# Minibinder design against a bacterial pyridoxamine 5'-phosphate oxidase N-terminal domain-containing protein

The target was a bacterial protein containing a pyridoxamine 5'-phosphate oxidase N-terminal domain. Its binding site combined strand residues with neighbouring loops and short stretches of helix.

Target sequence: MNNTLEFLKESGTFYLATTEGNQPRVRPFAAVFEYEGKLYIVTDNTKKCFKQMVENPKVEISCMNKKGQWIRVTGEVANDDRREVKEFALESNPFLKSGHNVDDGVFAVLYFTKGTSTIYSYTDEPETFSL

Starting binder, a helical design of 75 residues: RKTYEEQVDILEKMAADAERDPKVKSGMERVFGNGRDLSEIAEIVRQAREAVDAGDRETARRLLGTLPVEALFNN

Structure prediction before any mutation:
Amino acid sequence: MNNTLEFLKESGTFYLATTEGNQPRVRPFAAVFEYEGKLYIVTDNTKKCFKQMVENPKVEISCMNKKGQWIRVTGEVANDDRREVKEFALESNPFLKSGHNVDDGVFAVLYFTKGTSTIYSYTDEPETFSL
Amino acid sequence: RKTYEEQVDILEKMAADAERDPKVKSGMERVFGNGRDLSEIAEIVRQAREAVDAGDRETARRLLGTLPVEALFNN
């Protein structure tokens, strides 16, 4: 978990793949945090990606860091409605505060219920972690 | 969807917060910087404000397009 979280944080942005029917969809995401040992992402519940993840929880994340390593995070996500988690999201990623509010009825957090991450480099063996 | 005015409002607040909070500065540079520092990001935001105030939607779109605002605001 910690290696996955740190990789995603250090990369700044990462790309989240979802499915709309049988069509893959991909877009950048920016914020990630850990709560109760789970990896969380943030979005708004009005976005297409939120609706896609509710309909099909299977997702994948990929990004490359500045060292030329890349990560693949594969798993399933679930929406978490708890106010305390949304508050923790803003405290963990305070740059979000200028545009998000736990009481706006829109701010949403999702966590990986299960999955794996693999960090690849050209020089070392891949390392795989459970989420 | 957020209008360009709303996006600029949010980015201006974020840049102001970044001057007072190193965590906000680090997050903003990490997400929007692409090798640029806070002062460079803030200049793009300032130019986007000028474009919005002038009603110049095409310039506002172009300037905001150089920041990865889709990660935070639209997708």

The site included the target's strand residues R27 to F29 and V42 to D44, the nearby K47 and C49, a hydrophobic patch at P94 to L96, and the loop from S98 to H100. All structures and binding effects below were computed and, however plausible, remain unmeasured predictions.

Each trial mutated the binder and compared it with the baseline, the best design up to that point.

## Trial 1: I10V+V24L

Binder I10, in helix 1, lay against target S98 and G99 and had a backbone hydrogen bond to S98. V24, in helix 2, rested on target P94 and F95. Per the model, I10V+V24L probably lowered affinity sharply. The variant could not be placed reliably on the target. Both mutations were conservative, so the fit may have been sensitive to shape, though neither could be blamed individually.

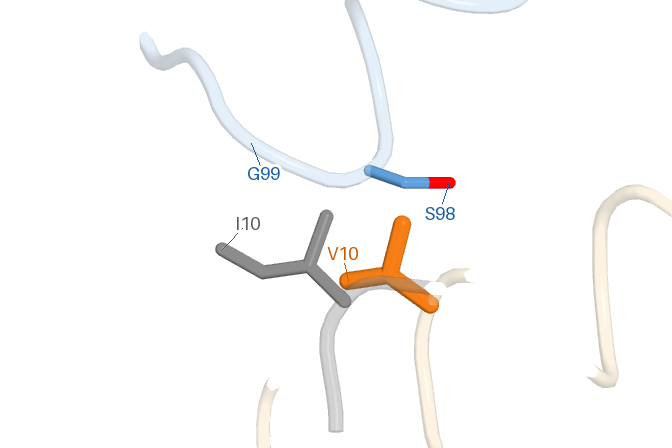
I10V beside target S98 and G99, with the old side chain gray, the new one orange and target residues blue. Here and below, any dashes link polar atoms that lie close in one sampled model; the text goes by what most predictions agree on, which may be fewer bonds.

## Trial 2: V24L+G27S

Both positions were in binder helix 2, where V24 contacted target P94 and F95, and G27 grazed F95. For the V24L+G27S variant, predicted binding strength shrank greatly. Its placement was again uncertain. Both mutations added bulk facing target F95 and may have crowded it. V24L was common to both trials, making it a suspect, but it was never tested alone.

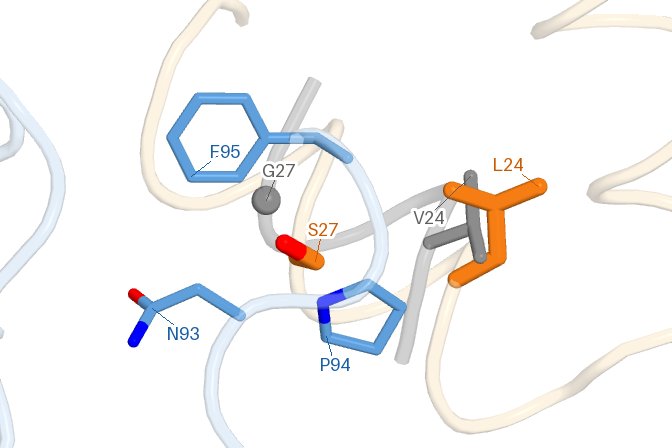
V24L and G27S near target N93, P94 and F95.

## Trial 3: I10T

This trial put a smaller, polar residue in place of binder I10, which covered target S98 and G99. Modelled binding worsened. Threonine kept the backbone hydrogen bond and the contact with S98 but lost G99, suggesting that isoleucine's longer hydrophobic side chain helped cover this loop.

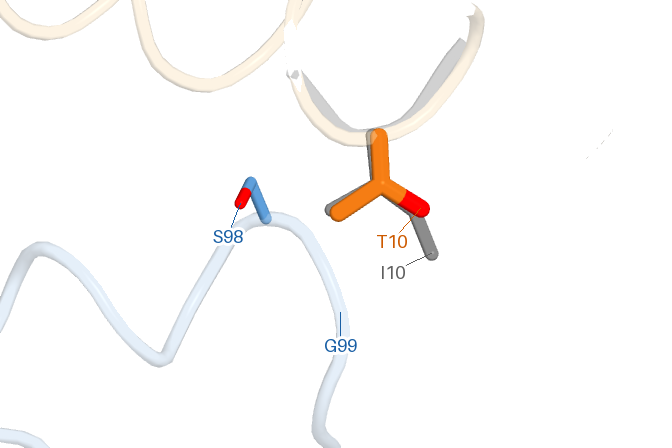
I10T beside target S98 and G99.

## Trial 4: K23A+T59E+N75H

Binder K23 leaned on target P94, T59 in helix 4 had no lasting target contact, and the C-terminal N75 touched target R27 and K47. The model indicated that K23A+T59E+N75H probably boosted affinity, and it became the baseline.

H75 nestled against target F29, T43, K47 and C49, with a hydrogen bond to T43 and a backbone hydrogen bond to R27. Binder A71 also reached target T13, while A23 only brushed P94 and E59 stayed off the interface. Histidine's ring offers both a flat surface and polar atoms, a likely match for this mixed pocket, although its contribution was not isolated.

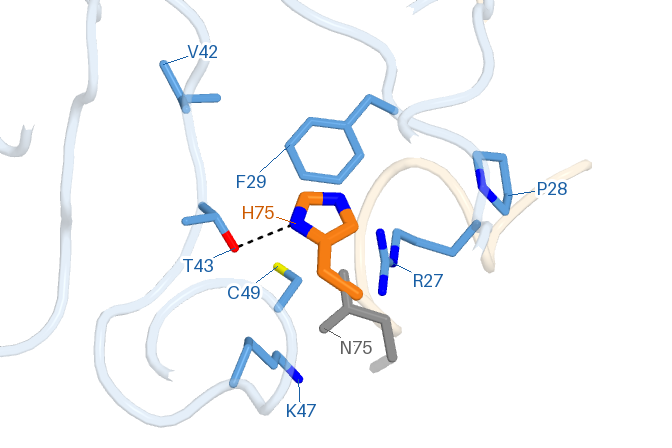
N75H among target R27, P28, F29, V42, T43, K47 and C49.

## Trial 5: K2D+L72I+F73Y

Binder K2, near the N-terminus, had no persistent target contact. In helix 5, L72 touched target F95 and F73 had a backbone hydrogen bond to target K47. With K2D+L72I+F73Y, computed binding strength fell steeply.

I72 contacted target F95 and L96. Y73 lost the K47 bond, instead meeting target G99 and H100 and hydrogen bonding to the G99 backbone. Binder A71 gained a backbone bond with target A30 but lost T13. D2 made no contact. The rearrangement may have seated helix 5 less well despite the new interactions.

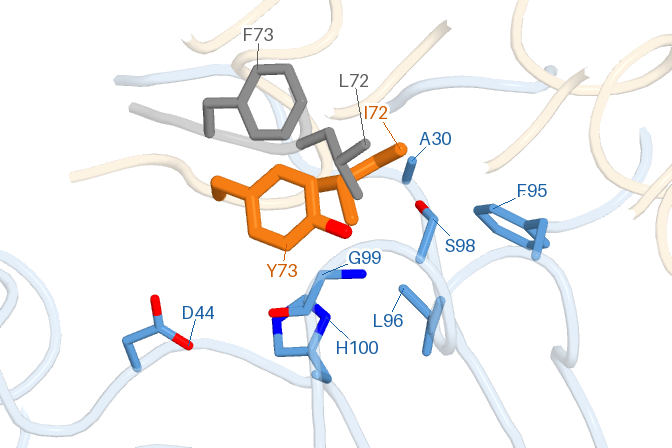
L72I and F73Y near target A30, D44, F95, L96 and S98 to H100.

## Trial 6: K2Q+A71V

Binder K2 was off the interface, whereas A71 in helix 5 sat against target T13, P28, F29 and A30. The predicted consequence of K2Q+A71V was weaker binding. V71 kept the same neighbours and Q2 gained none, but binder H75 lost its contact and hydrogen bond with target T43. The bulkier valine may have nudged the C-terminus out of place.

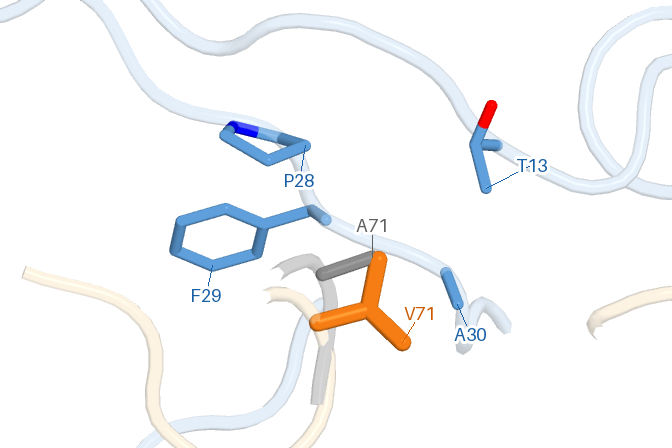
A71V against target T13, P28, F29 and A30.

## Trial 7: E70D

Binder E70, in helix 5, only skimmed target P28. Per the model, E70D probably raised affinity, and it was carried forward. Aspartate kept the negative charge on a shorter side chain and touched P28 just as lightly, so the contacts did not explain the gain.

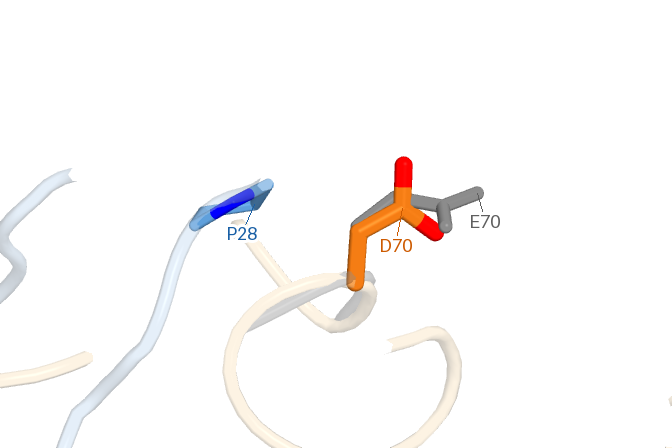
E70D next to target P28.

## Trial 8: S26A

Binder S26, in helix 2, made no regular contact with the target. For the S26A variant, predicted binding strength persisted at about the same level, and the baseline stood. Alanine also stayed clear of the target, and the serine hydroxyl appeared dispensable.

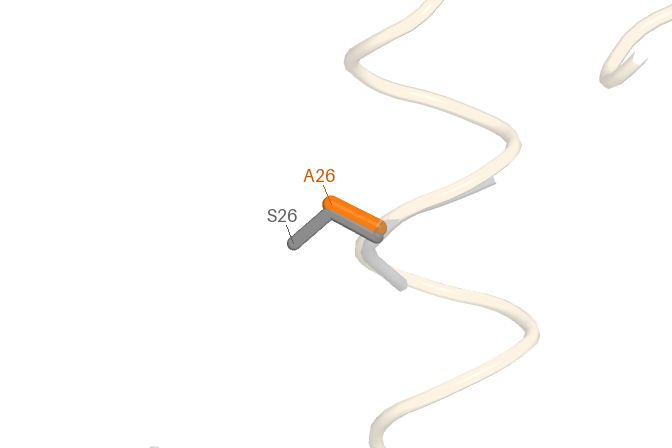
S26A, with no target residue close enough to draw.

## Trial 9: K13R+L72M+H75M

Binder K13, in helix 1, touched target S98, and L72 lightly met target A30, F95 and L96. H75 filled the pocket around target T43. With K13R+L72M+H75M, modelled binding became much worse.

R13 added a hydrogen bond to the target's S98 backbone, and M72 settled against F95 and L96. However, M75 had no lasting contact, and binder A71 lost target F29 and A30. Methionine lacks histidine's ring and polar nitrogens, so loss of that anchor plausibly outweighed the gains.

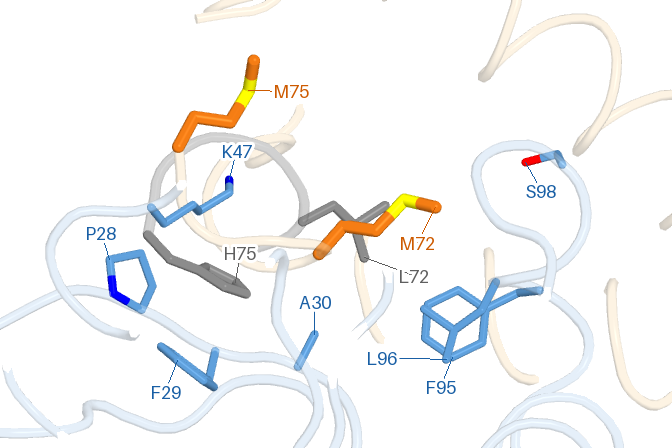
H75M and L72M near target P28, F29, A30, K47, F95, L96 and S98.

## Trial 10: K2L+I10L+R30K

Binder K2 had no steady partner, I10 covered target S98 and G99, and R30 in helix 2 grazed target K9 and G12. According to the model, K2L+I10L+R30K probably cut affinity heavily.

L10 lost the S98 hydrogen bond and only brushed the loop. K30 formed a salt bridge with target E10, and L2 remained free. Binder L72 took over from A71 against target A30, and H75 lost its backbone bond to target R27. Leucine's different branching may have suited the loop poorly, though the other mutations could have contributed.

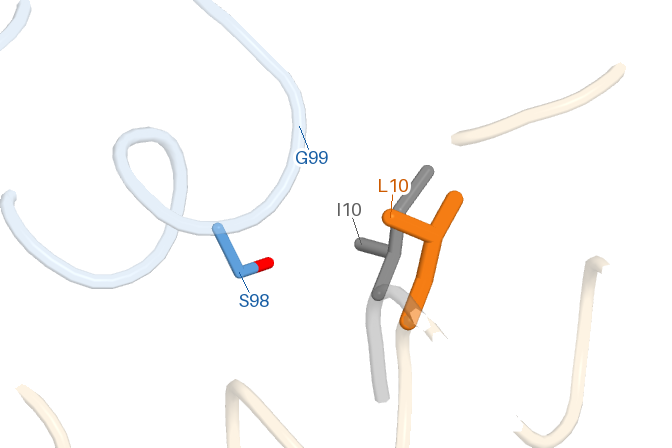
I10L beside target S98 and G99.

## Trial 11: M28R+R30K+A71V

In binder helix 2, M28 lightly touched target F95 and R30 skimmed target K9 and G12. A71 sat against target T13 and P28 to A30. For this triple variant, expected binding strength dropped sharply. No dependable bound arrangement emerged. A charge beside the hydrophobic F95 and extra bulk at binder position 71 were both possible causes.

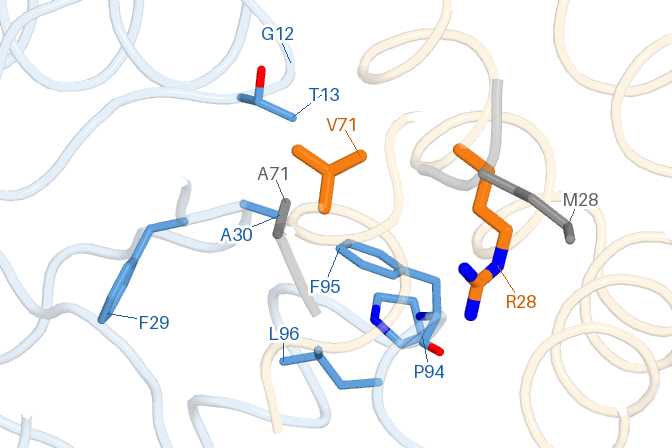
A71V and M28R laid onto the baseline's pose, near target G12, T13, F29, A30 and P94 to L96.

## Trial 12: A71P+H75N

Binder A71 lay against target T13 and P28 to A30, while H75 contacted target F29, T43, K47 and C49 and hydrogen bonded to R27 and T43. Under A71P+H75N, predicted binding worsened greatly.

P71 kept alanine's neighbours. N75 touched target R27 and F29 and hydrogen bonded to K47, but lost T43 and C49. Asparagine probably filled the pocket less completely, and proline, which lacks a backbone NH, may also have strained helix 5.

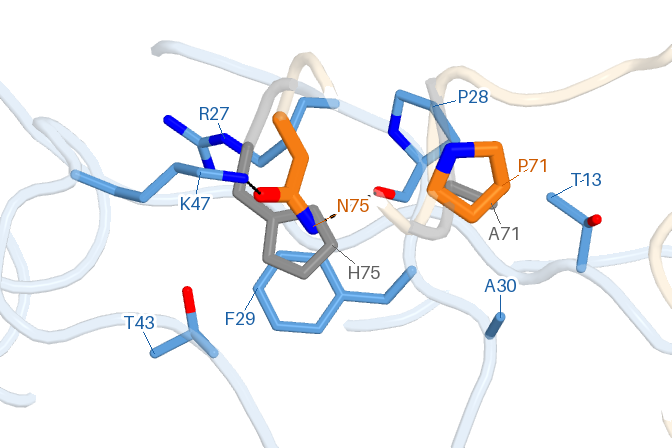
H75N and A71P near target T13, R27 to A30, T43 and K47.

## Trial 13: F73D

Binder F73 engaged the target through a backbone hydrogen bond to K47. Per the model, F73D probably reduced affinity by a wide margin.

D73 kept that bond and added a salt bridge to K47, while binder D70 and N74 picked up target P28 and F29, respectively. But A71 lost target P28, F29 and A30, and binder K2 came close to the like-charged K47. The phenyl ring may have held helix 5 in position, which an ion pair could not do.

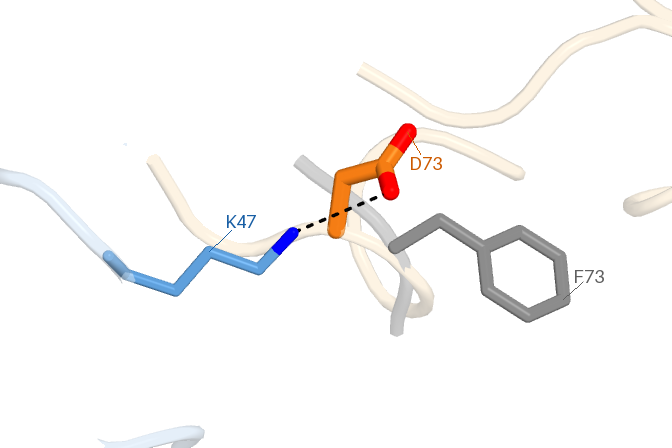
F73D beside target K47.

## Trial 14: D70F

Binder D70 made only glancing contact with target P28. For the D70F variant, computed binding strength declined. F70 pressed against P28 and binder H75 gained contact with target R27, but A71 lost target A30. The large ring may have shifted the helix, and it gave up the short acidic side chain preferred in trial 7.

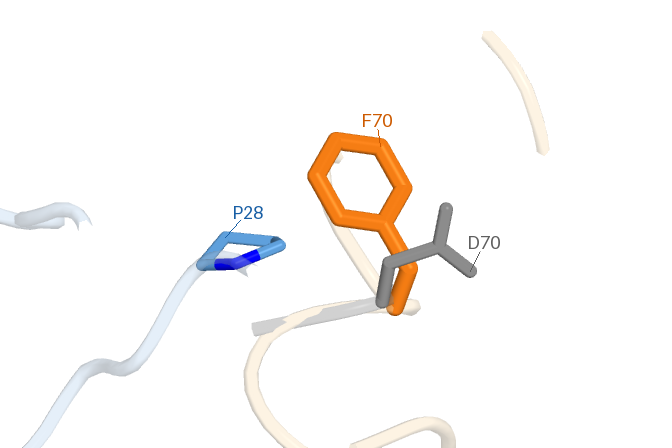
D70F next to target P28.

## Trial 15: F32L+I41Q

Neither binder F32 in helix 2 nor I41 in helix 3 had a consistent target contact. The modelled consequence of F32L+I41Q was far weaker binding, and the variant could not be positioned with confidence. Direct contacts offered no explanation. These hydrophobic residues may have supported the binder's own core.

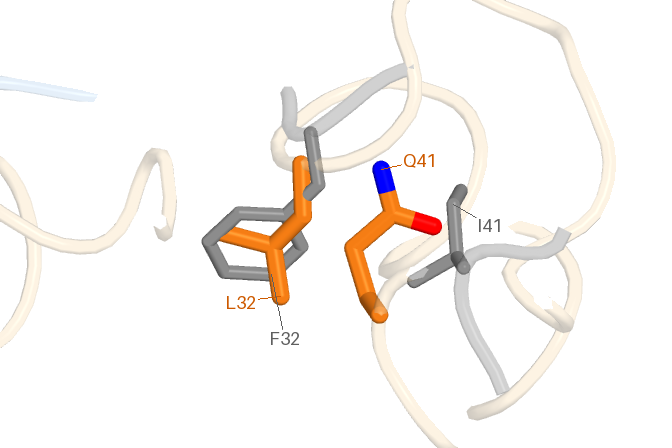
F32L and I41Q, with no target residue close enough to draw.

## Trial 16: T66S

Binder T66, in helix 4, had no stable partner on the target. The model suggested that T66S probably left affinity unchanged, and it was not adopted. Serine made no contact either, so the lost methyl group seemed to matter little.

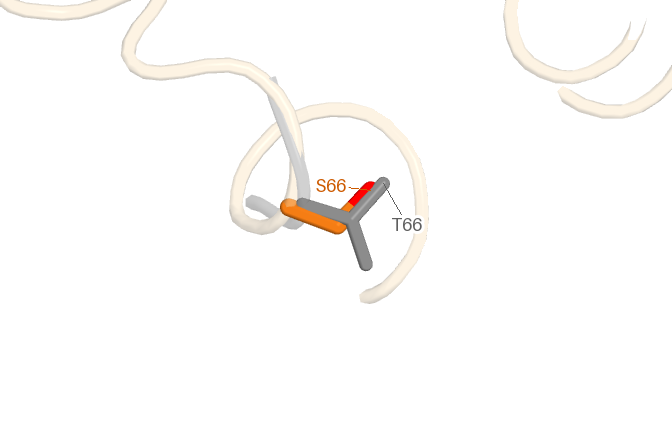
T66S, with no target residue near enough to show.

## Trial 17: S39A

Binder S39 lay off the interface in helix 3. For the S39A variant, predicted binding strength stayed about level, and the baseline was kept. Alanine likewise missed the target, consistent with a position that tolerated either small residue.

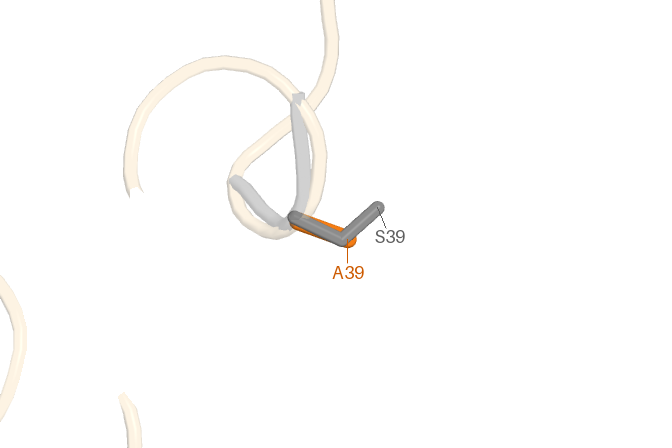
S39A, with no target residue close enough to draw.

## Trial 18: R1S+P68G

Binder R1 at the N-terminus and P68 in the loop before helix 5 both lacked lasting target contacts. With R1S+P68G, modelled binding improved, and the variant became the baseline.

S1 just reached target K47, while G68 stayed off the interface. Removing a positive charge near K47 may have eased repulsion, or glycine's flexibility may have helped helix 5 settle. The two effects were not separated.

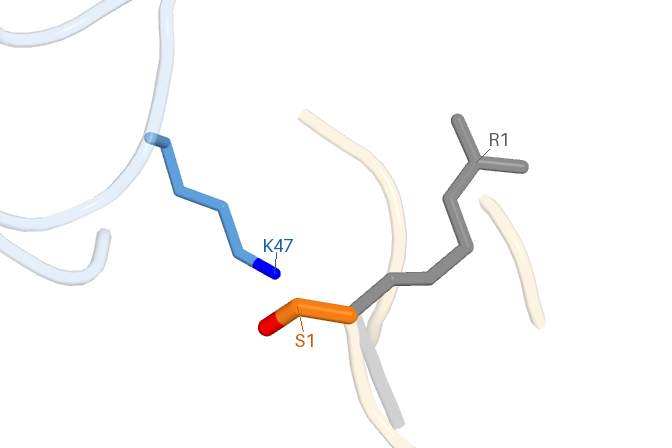
R1S near target K47.

## Trial 19: A23W+F73W

Binder A23 rested on target P94, and F73 had its backbone hydrogen bond to target K47. Per the model, A23W+F73W probably lowered affinity severely, and the baseline stood. The variant had no trustworthy placement. Tryptophan may have been too large at either position, although position 23 had earlier accommodated a long, flexible lysine.

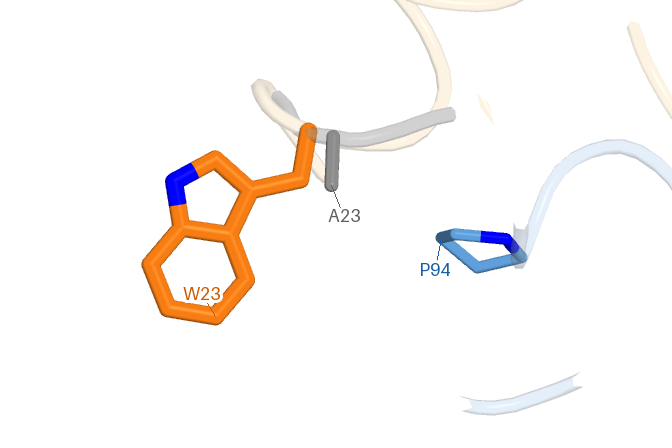
A23W laid onto the baseline's pose, beside target P94.

## Final design

The best design came from trial 18 and carried R1S+K23A+T59E+P68G+E70D+N75H. It was predicted to bind far better than the start, with a confidently modelled interface that included a salt bridge from binder K2 to target D44.

Final sequence: SKTYEEQVDILEKMAADAERDPAVKSGMERVFGNGRDLSEIAEIVRQAREAVDAGDREEARRLLGTLGVDALFNH

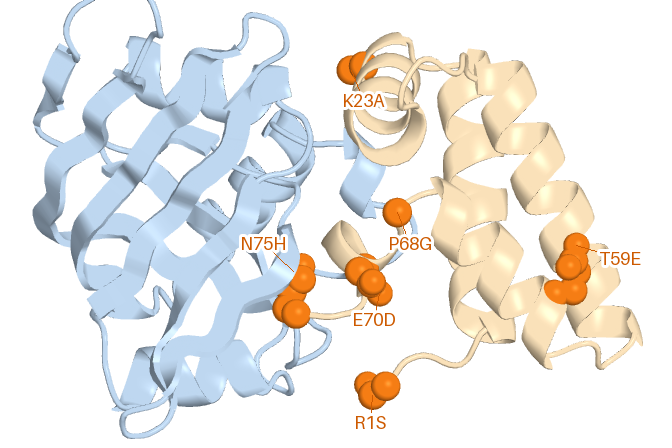
The final complex, with the target pale blue, the binder pale orange and side chains that differ from the start as orange spheres.

## What this target wants from a binder

At the binder's C-terminus, the predictions favored histidine at 75, filling the pocket of target F29, T43, K47 and C49 and hydrogen bonding to T43 and R27. They also favored a small alanine at 71 against target P28 to A30, a short acidic residue at 70, and phenylalanine at 73, with its backbone bonded to target K47.

Across the rest of the site, the preferred design placed isoleucine at 10 over target S98 and G99. Binder M14, A23, V24 and V31 formed a hydrophobic surface against target P94 and F95, and R30 hydrogen bonded to the backbone of target K9.

The predictions argued against threonine at 10, aspartate at 73 and phenylalanine at 70. Evidence from combined mutations also cautioned against bulk at 24, 27 and 71, replacing H75, and disturbing F32 and I41. New salt bridges or hydrogen bonds did not rescue variants that lost existing contacts around binder positions 10, 71 and 75.